A methionine on a loop of the target stands out at this site, with several binder side chains gathered around it. Nearby lie a run of basic residues, an acidic loop and a tryptophan. The target is an oxidized purine nucleoside triphosphate hydrolase from Negativicutes, and its partner is an 84-residue minibinder. All structures and outcomes here are computed predictions, not laboratory measurements.

Target sequence: MRDTSLVYPVDSRGRVLLGRKKRGMGFGKWNGFGGKIEKGETMRQCAVRELREECGLIARTQDLELAAELYFQNTEDPEWSHAGIVYLVRIWSGAPAVSDEMEPRWFSPDALPFDRMWQADCQWLPLILKGKKIRGVIHFAEDGDTVTGYEFSEMK

Starting binder: MKVGDEEISDEELLAAFRAVKETIQRDFDANPYHLFLALGASRELARLLYRAFSEVVNDVPDEPTEEELRAAVERMKAYIEARQ

This is the structural model for those sequences.
Amino acid sequence: MRDTSLVYPVDSRGRVLLGRKKRGMGFGKWNGFGGKIEKGETMRQCAVRELREECGLIARTQDLELAAELYFQNTEDPEWSHAGIVYLVRIWSGAPAVSDEMEPRWFSPDALPFDRMWQADCQWLPLILKGKKIRGVIHFAEDGDTVTGYEFSEMK
Amino acid sequence: MKVGDEEISDEELLAAFRAVKETIQRDFDANPYHLFLALGASRELARLLYRAFSEVVNDVPDEPTEEELRAAVERMKAYIEARQ
């Protein structure tokens, strides 16, 4: 599988911007902004491209803060795996706008909508919002959502 | 298309894609892997269909034309064939 980017904008009050998925995989779930890497781009370039496409925010690649390097593995078929590179961003231009893919909304970190997010997100998102920088493996069942295990360690 | 000992026709794959896409658009708890199993796929086929579906579905409009659905099916087949 292709590796993916994920970006969470964080404002000066510590709120995080999430998008509610309007179509496709994860319809109705809240997530950060991102997608699969395209040929010829770096992961940071992928991240800023997807951020603009999905919610209209324009960020520079140097303003992305690496927050997590996650490796998603299927427990029954480890070859069906990919990396997810997670960034926070605090500096951008523009304002959040609804796109064809996402409806953006600000959330307090104390009121994250985990019951309407992918099952794994509650394992790592709170850590990076508290300022941890993590690397880890998340194991999934064949349904690609049920978490069967995880290991995290703090990066430098 | 053949996957292991199983065969799935283009029409069967088109019908499955439409049904799974429509279900997940109305039920955010629905999971494509389990939906493919419920449609009769083996675990091996359902796993590959799920992966191919996830690669393709985000590029398909909410109310796709039949032509757009057929194009999605061709992309799913290509994805699966490249990984066999």

Each candidate makes one swap in the reference, the best design so far.

## E7Y

Binder Glu7 sits on a strand, with no lasting target contact. What does E7Y do for binding? Nothing, by prediction. The tyrosine finds no steady partner either, which probably explains the result.

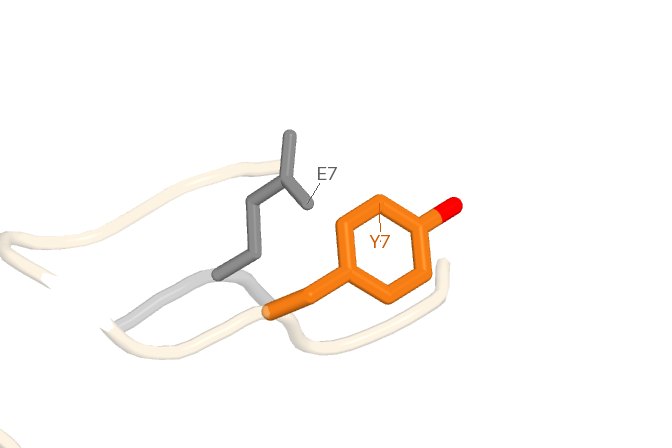
E7Y, with the old side chain gray and the new one orange; target residues, blue in close-ups, are too distant to appear. These views use one predicted model apiece and draw its polar contacts as dashes; the text follows the consensus of the predictions, so the two can differ.

## F28R

Binder Phe28, in a loop, rests against the target's Gly28 and Arg116. Does F28R tend to improve or spoil binding? In the model, it seems to do neither.

Arginine keeps those neighbors and adds target Lys29, while binder Val60 and Asp62 gain a backbone hydrogen bond and a salt bridge, respectively, to target Arg23. Placing a positive charge among basic residues may offset these gains.

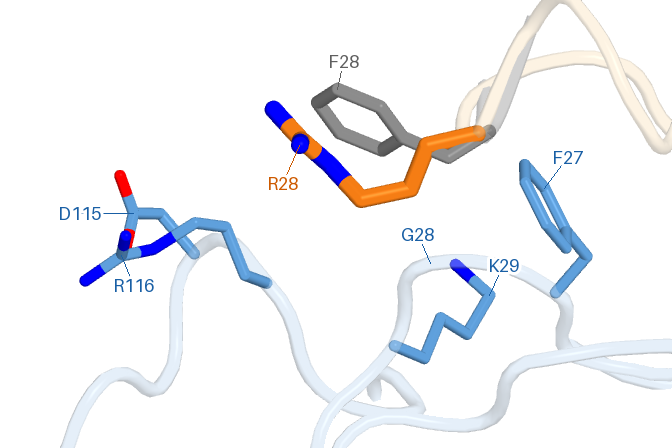
F28R beside target Gly28, Lys29 and Arg116.

## F28I

The reference still has Phe28 against target Gly28 and Arg116. What's the call on F28I: keep, cut or indifferent? Keep; predicted binding improves, and this becomes the reference.

Isoleucine holds both contacts and also meets target Lys29, forming a backbone hydrogen bond to it, though binder Glu55 loses its salt bridge to target Arg2. A branched, uncharged side chain may seat the loop better against the hydrocarbon stems of lysine and arginine.

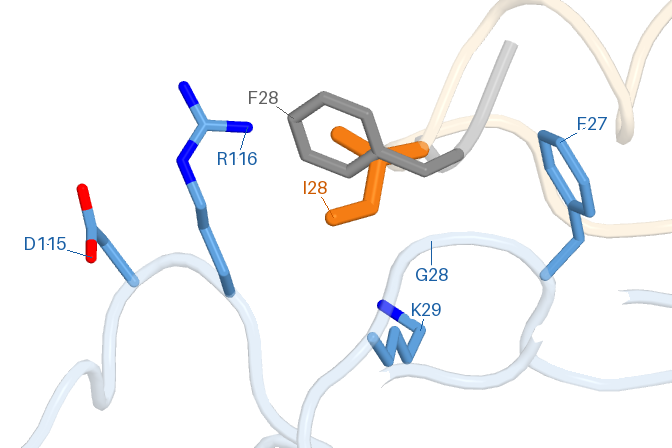
F28I with target Gly28, Lys29 and Arg116.

## N58D

On binder helix 3, Asn58 hydrogen-bonds to the backbone of target Met25. Would N58D tighten or loosen the grip? Likely neither, says the prediction.

Aspartate retains that bond and adds a salt bridge to target Lys21, while binder Ser54 slips off target Trp80. The cost of stripping water from the charges may cancel the benefit of pairing them.

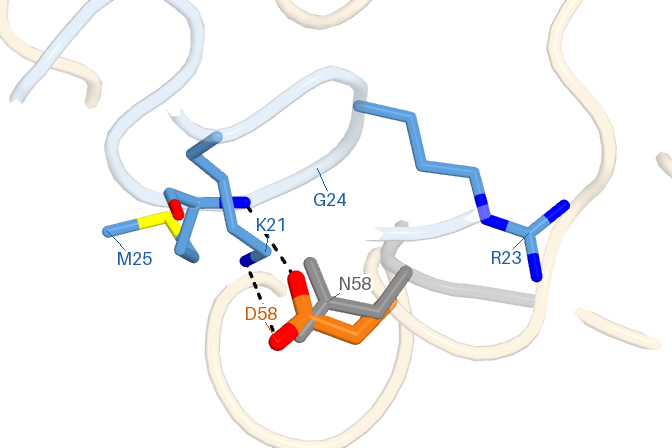
N58D near target Lys21 and Met25.

## S54I

Binder Ser54, also on helix 3, touches target Met25 and Trp80. How would S54I change the interaction? It isn't expected to change its strength.

Isoleucine touches the same pair, but binder Tyr50 and Phe53 lose contact with target Met25. The extra bulk seems to trade one hydrophobic contact for another.

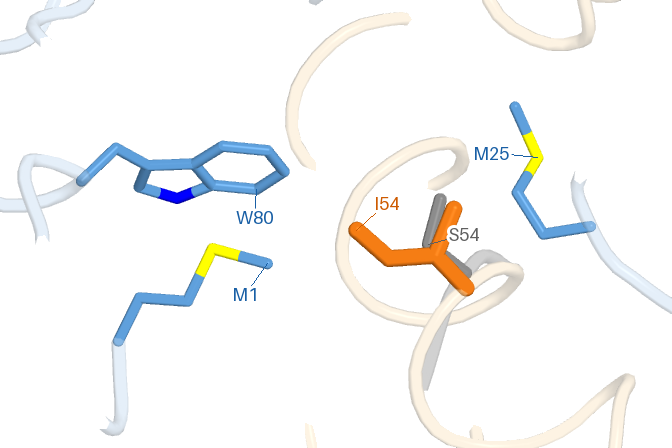
S54I among target Met1, Met25 and Trp80.

## S54E

This candidate puts a charge where binder Ser54 meets target Met25 and Trp80. Briefly, S54E and binding? No predicted effect.

Glutamate stays against target Met25 and exchanges Trp80 for Met1. With serine, isoleucine and glutamate faring alike, the position looks tolerant, and serine stays.

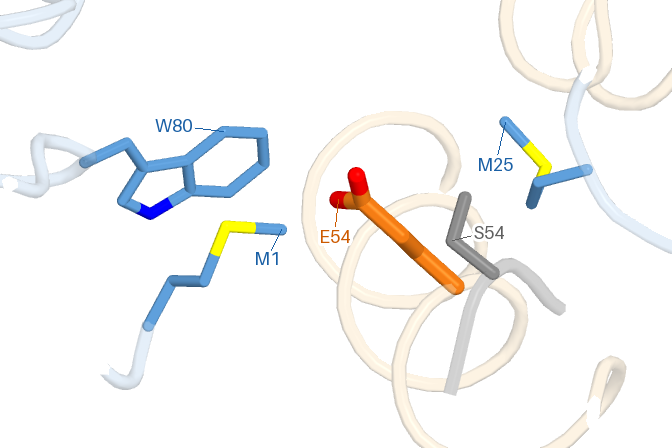
S54E alongside target Met1, Met25 and Trp80.

## N31G

Binder Asn31, in a loop, lies against target Asp143 and hydrogen-bonds to its backbone. Is N31G likely to improve binding or spoil it? It is predicted to spoil it, so asparagine stays.

Glycine makes no stable contact with the target. Losing the side chain removes a tie to the acidic loop and may also leave the binder's own loop floppier.

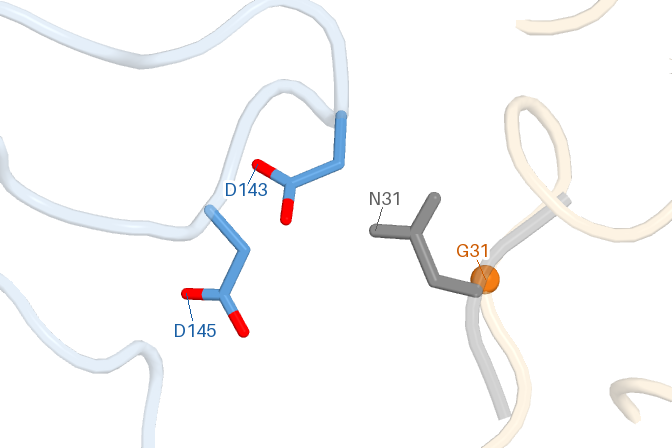
N31G near target Asp143 and Asp145.

## I28N

Binder Ile28 contacts target Gly28, Lys29 and Arg116, with a backbone hydrogen bond to Lys29. Is I28N one to keep, cut or shrug at? Cut; modelled binding worsens.

The candidate cannot be placed reliably on the target, so its contacts are unknown. Asparagine is close to isoleucine in size, which suggests that nonpolar surface matters here.

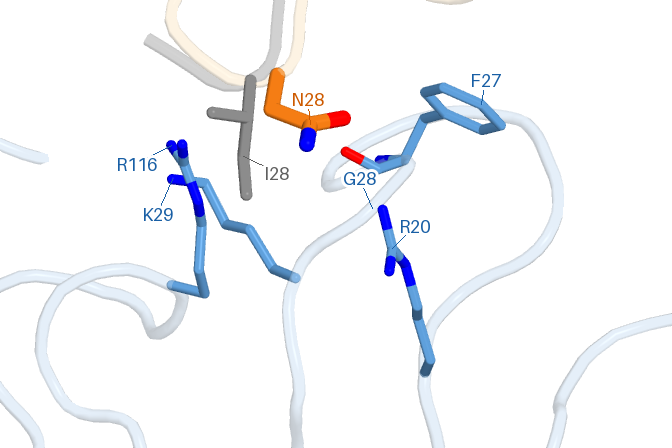
I28N with target Gly28, Lys29 and Arg116.

## N58Y

A ring now replaces binder Asn58, the hydrogen-bond partner of target Met25's backbone. Does N58Y tighten the grip or loosen it? Probably neither, as computed.

Tyrosine gives up that bond, lies against target Arg23, Gly24 and Glu101, and hydrogen-bonds to Glu101. It looks like an even exchange, and the reference stands.

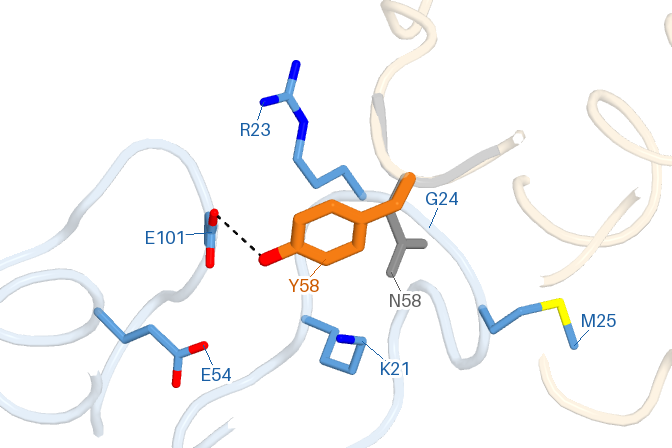
N58Y among target Arg23, Gly24, Met25 and Glu101.

## R83K

Binder Arg83, on helix 4, has no regular partner on the target. How would R83K alter the interaction? The prediction is that it wouldn't. Lysine preserves the charge and only grazes target Glu79, probably too lightly to matter.

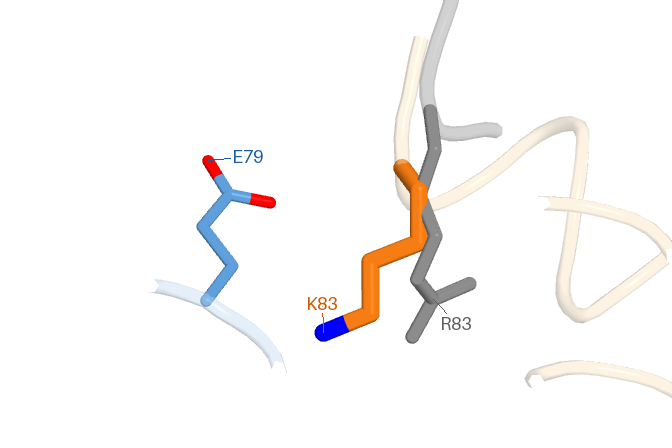
R83K near target Glu79.

## E55L

In the reference, binder Glu55 on helix 3 forms a salt bridge with target Lys36. What does E55L mean for binding? No change is predicted.

Leucine merely brushes that lysine, while binder Tyr50 leaves target Met25 and binder Ser54 leaves target Trp80. The contacts don't explain why these losses cost so little. Glutamate stays.

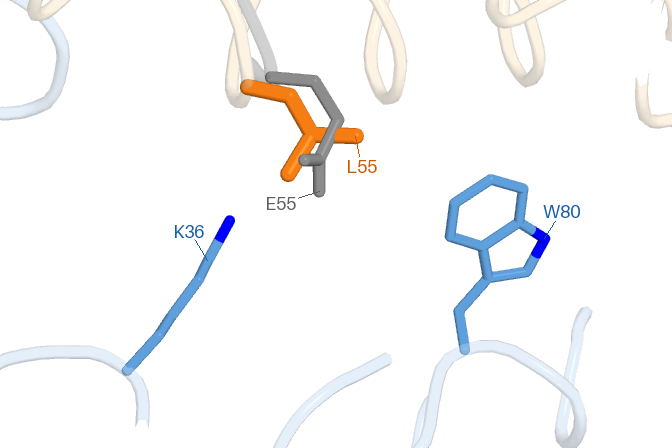
E55L beside target Lys36 and Trp80.

## Y33F

Binder Tyr33, on helix 2, rests on target Glu142 and Asp143 and hydrogen-bonds to Glu142. Does Y33F tend to help or harm binding? It helps greatly in the prediction, and this candidate becomes the reference.

Phenylalanine keeps the packing without the hydrogen bond. On helix 3, binder Arg47 gains a salt bridge to target Glu76, binder Tyr50 meets target Trp80 as binder Ser54 leaves it, and binder Arg51 reaches target Met1. Perhaps the hydroxyl holds the binder at an awkward angle, and removing it lets that helix settle.

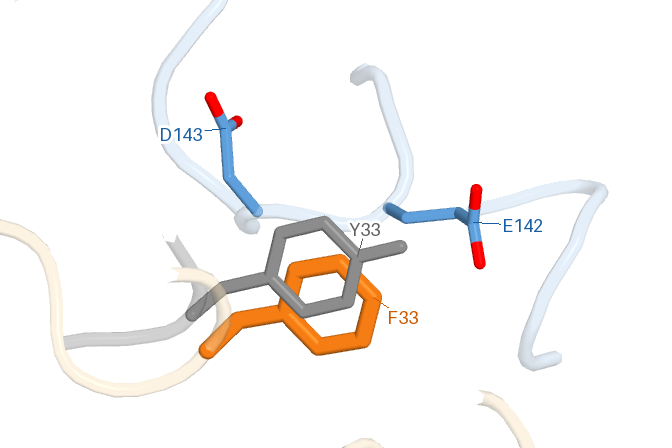
Y33F against target Glu142 and Asp143.

## V60L

Binder Val60, in a loop, only skims target Arg23. Keep, cut or indifferent on V60L? Cut; computed binding worsens.

Leucine's touch on that arginine is just as faint, but the salt bridge from binder Arg47 to target Glu76 disappears. The local contacts offer no explanation, though a subtle shift of the binder is possible.

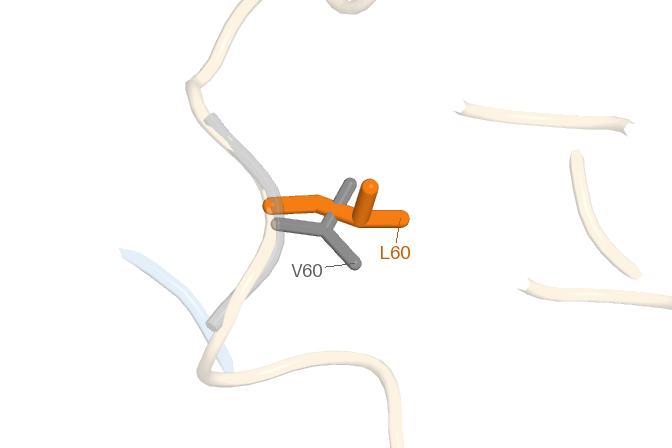
V60L, with no target residue near enough to be drawn.

## D62A

Binder Asp62, in the same loop, makes glancing contact with target Lys22 and Arg23. Would D62A tighten or loosen the hold? Tighten it, the model predicts, and the swap joins the reference.

Alanine lightly touches both residues and target Phe27, while binder Ile28 loses contact with target Gly28. These changes don't account for the gain. Possibly a charge that is near the interface but never firmly paired costs more than it returns.

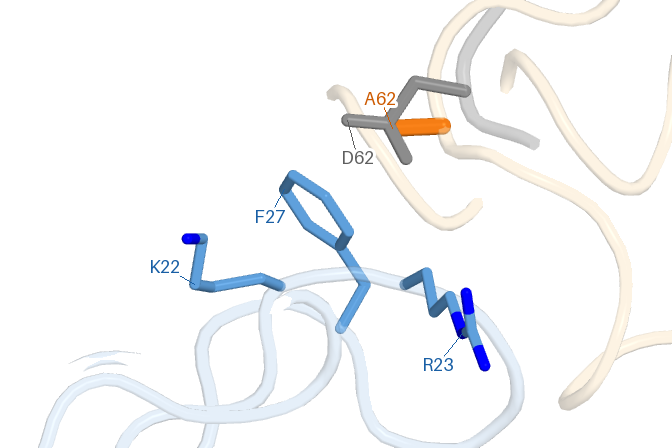
D62A near target Lys22, Arg23 and Phe27.

## I28S

Binder Ile28 now leans on target Lys29 and Arg116, keeping its backbone hydrogen bond to Lys29. How would I28S change the interaction? It is predicted to weaken it severely, so isoleucine stays.

No trustworthy bound arrangement emerges. Serine, like asparagine, probably offers too little nonpolar surface, whereas isoleucine, phenylalanine and even arginine's long stem supply enough.

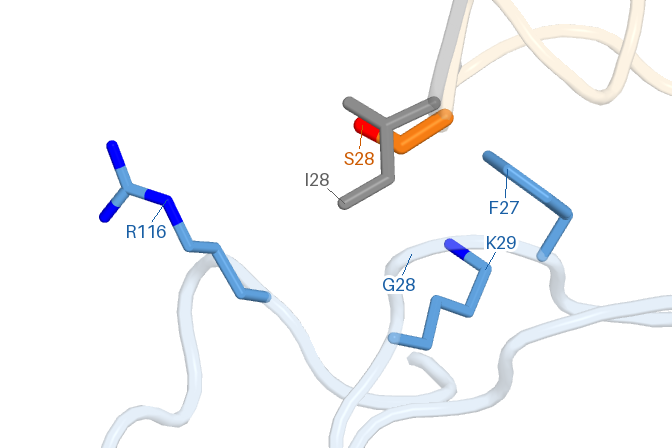
I28S laid onto the earlier design's pose, with target Phe27, Gly28, Lys29 and Arg116.

## Y50A

Binder Tyr50, on helix 3, spans target Met25, Trp80, Asp143 and Gly144, and hydrogen-bonds to the backbone of Asp143. In short, Y50A and binding? The swap impairs it in the model and is dropped.

Alanine reaches only target Trp80. Also gone are the links from binder Arg47, Arg51 and Ser54 to target Glu76, Met1 and Lys36, respectively. The tyrosine probably both bridges the site and positions the rest of its helix.

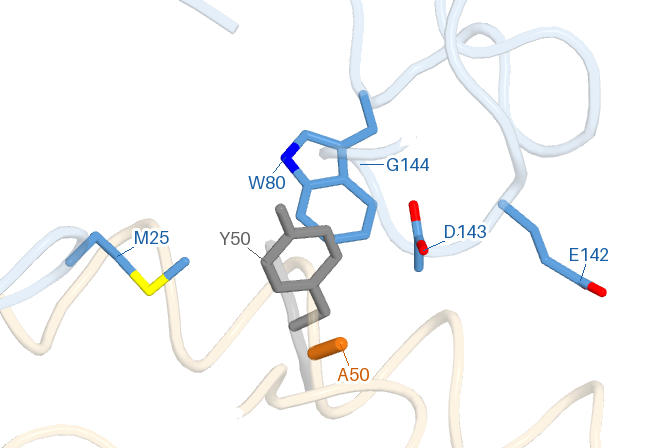
Y50A among target Met25, Trp80, Asp143 and Gly144.

## What the target wants

The best design carries F28I, Y33F and D62A. It is predicted to bind far better than the start, with a confidently modelled interface.

Final binder: MKVGDEEISDEELLAAFRAVKETIQRDIDANPFHLFLALGASRELARLLYRAFSEVVNDVPAEPTEEELRAAVERMKAYIEARQ

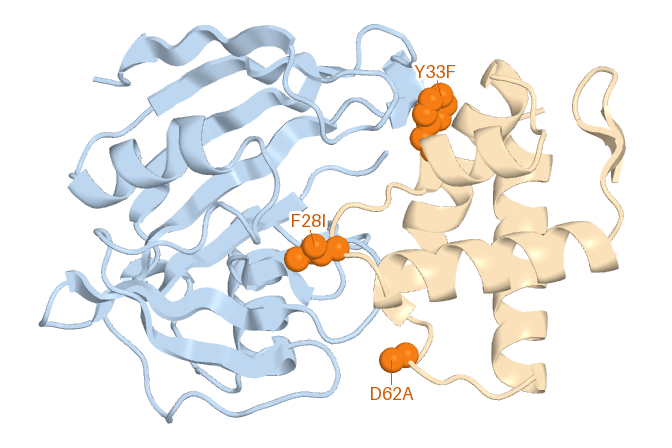
The final complex, with the target pale blue, the binder pale orange and the side chains that differ from the start as orange spheres.

The predictions favor a branched hydrophobic residue at binder position 28, against target Lys29 and Arg116. Along the target's acidic loop, Glu142 to Gly144, they favor a binder with asparagine at 31, phenylalanine over tyrosine at 33, and a tyrosine at 50 that also reaches target Met25 and Trp80. At the binder's edge, alanine is preferred to aspartate at 62, and valine to leucine at 60.

In the final model, binder Pro32, Phe53 and Val57 help enclose target Met25, and binder His34 hydrogen-bonds to target Asp143. Binder Arg43, Arg47 and Arg51 pair with the target's acidic side chains. No swap tests these positions.

The predictions argue against small polar residues at binder position 28 and against stripping back the side chains at 31 or 50. Positions 54, 55 and 58 tolerate the alternatives tried, but even a new salt bridge at 58 brings no expected gain in binding.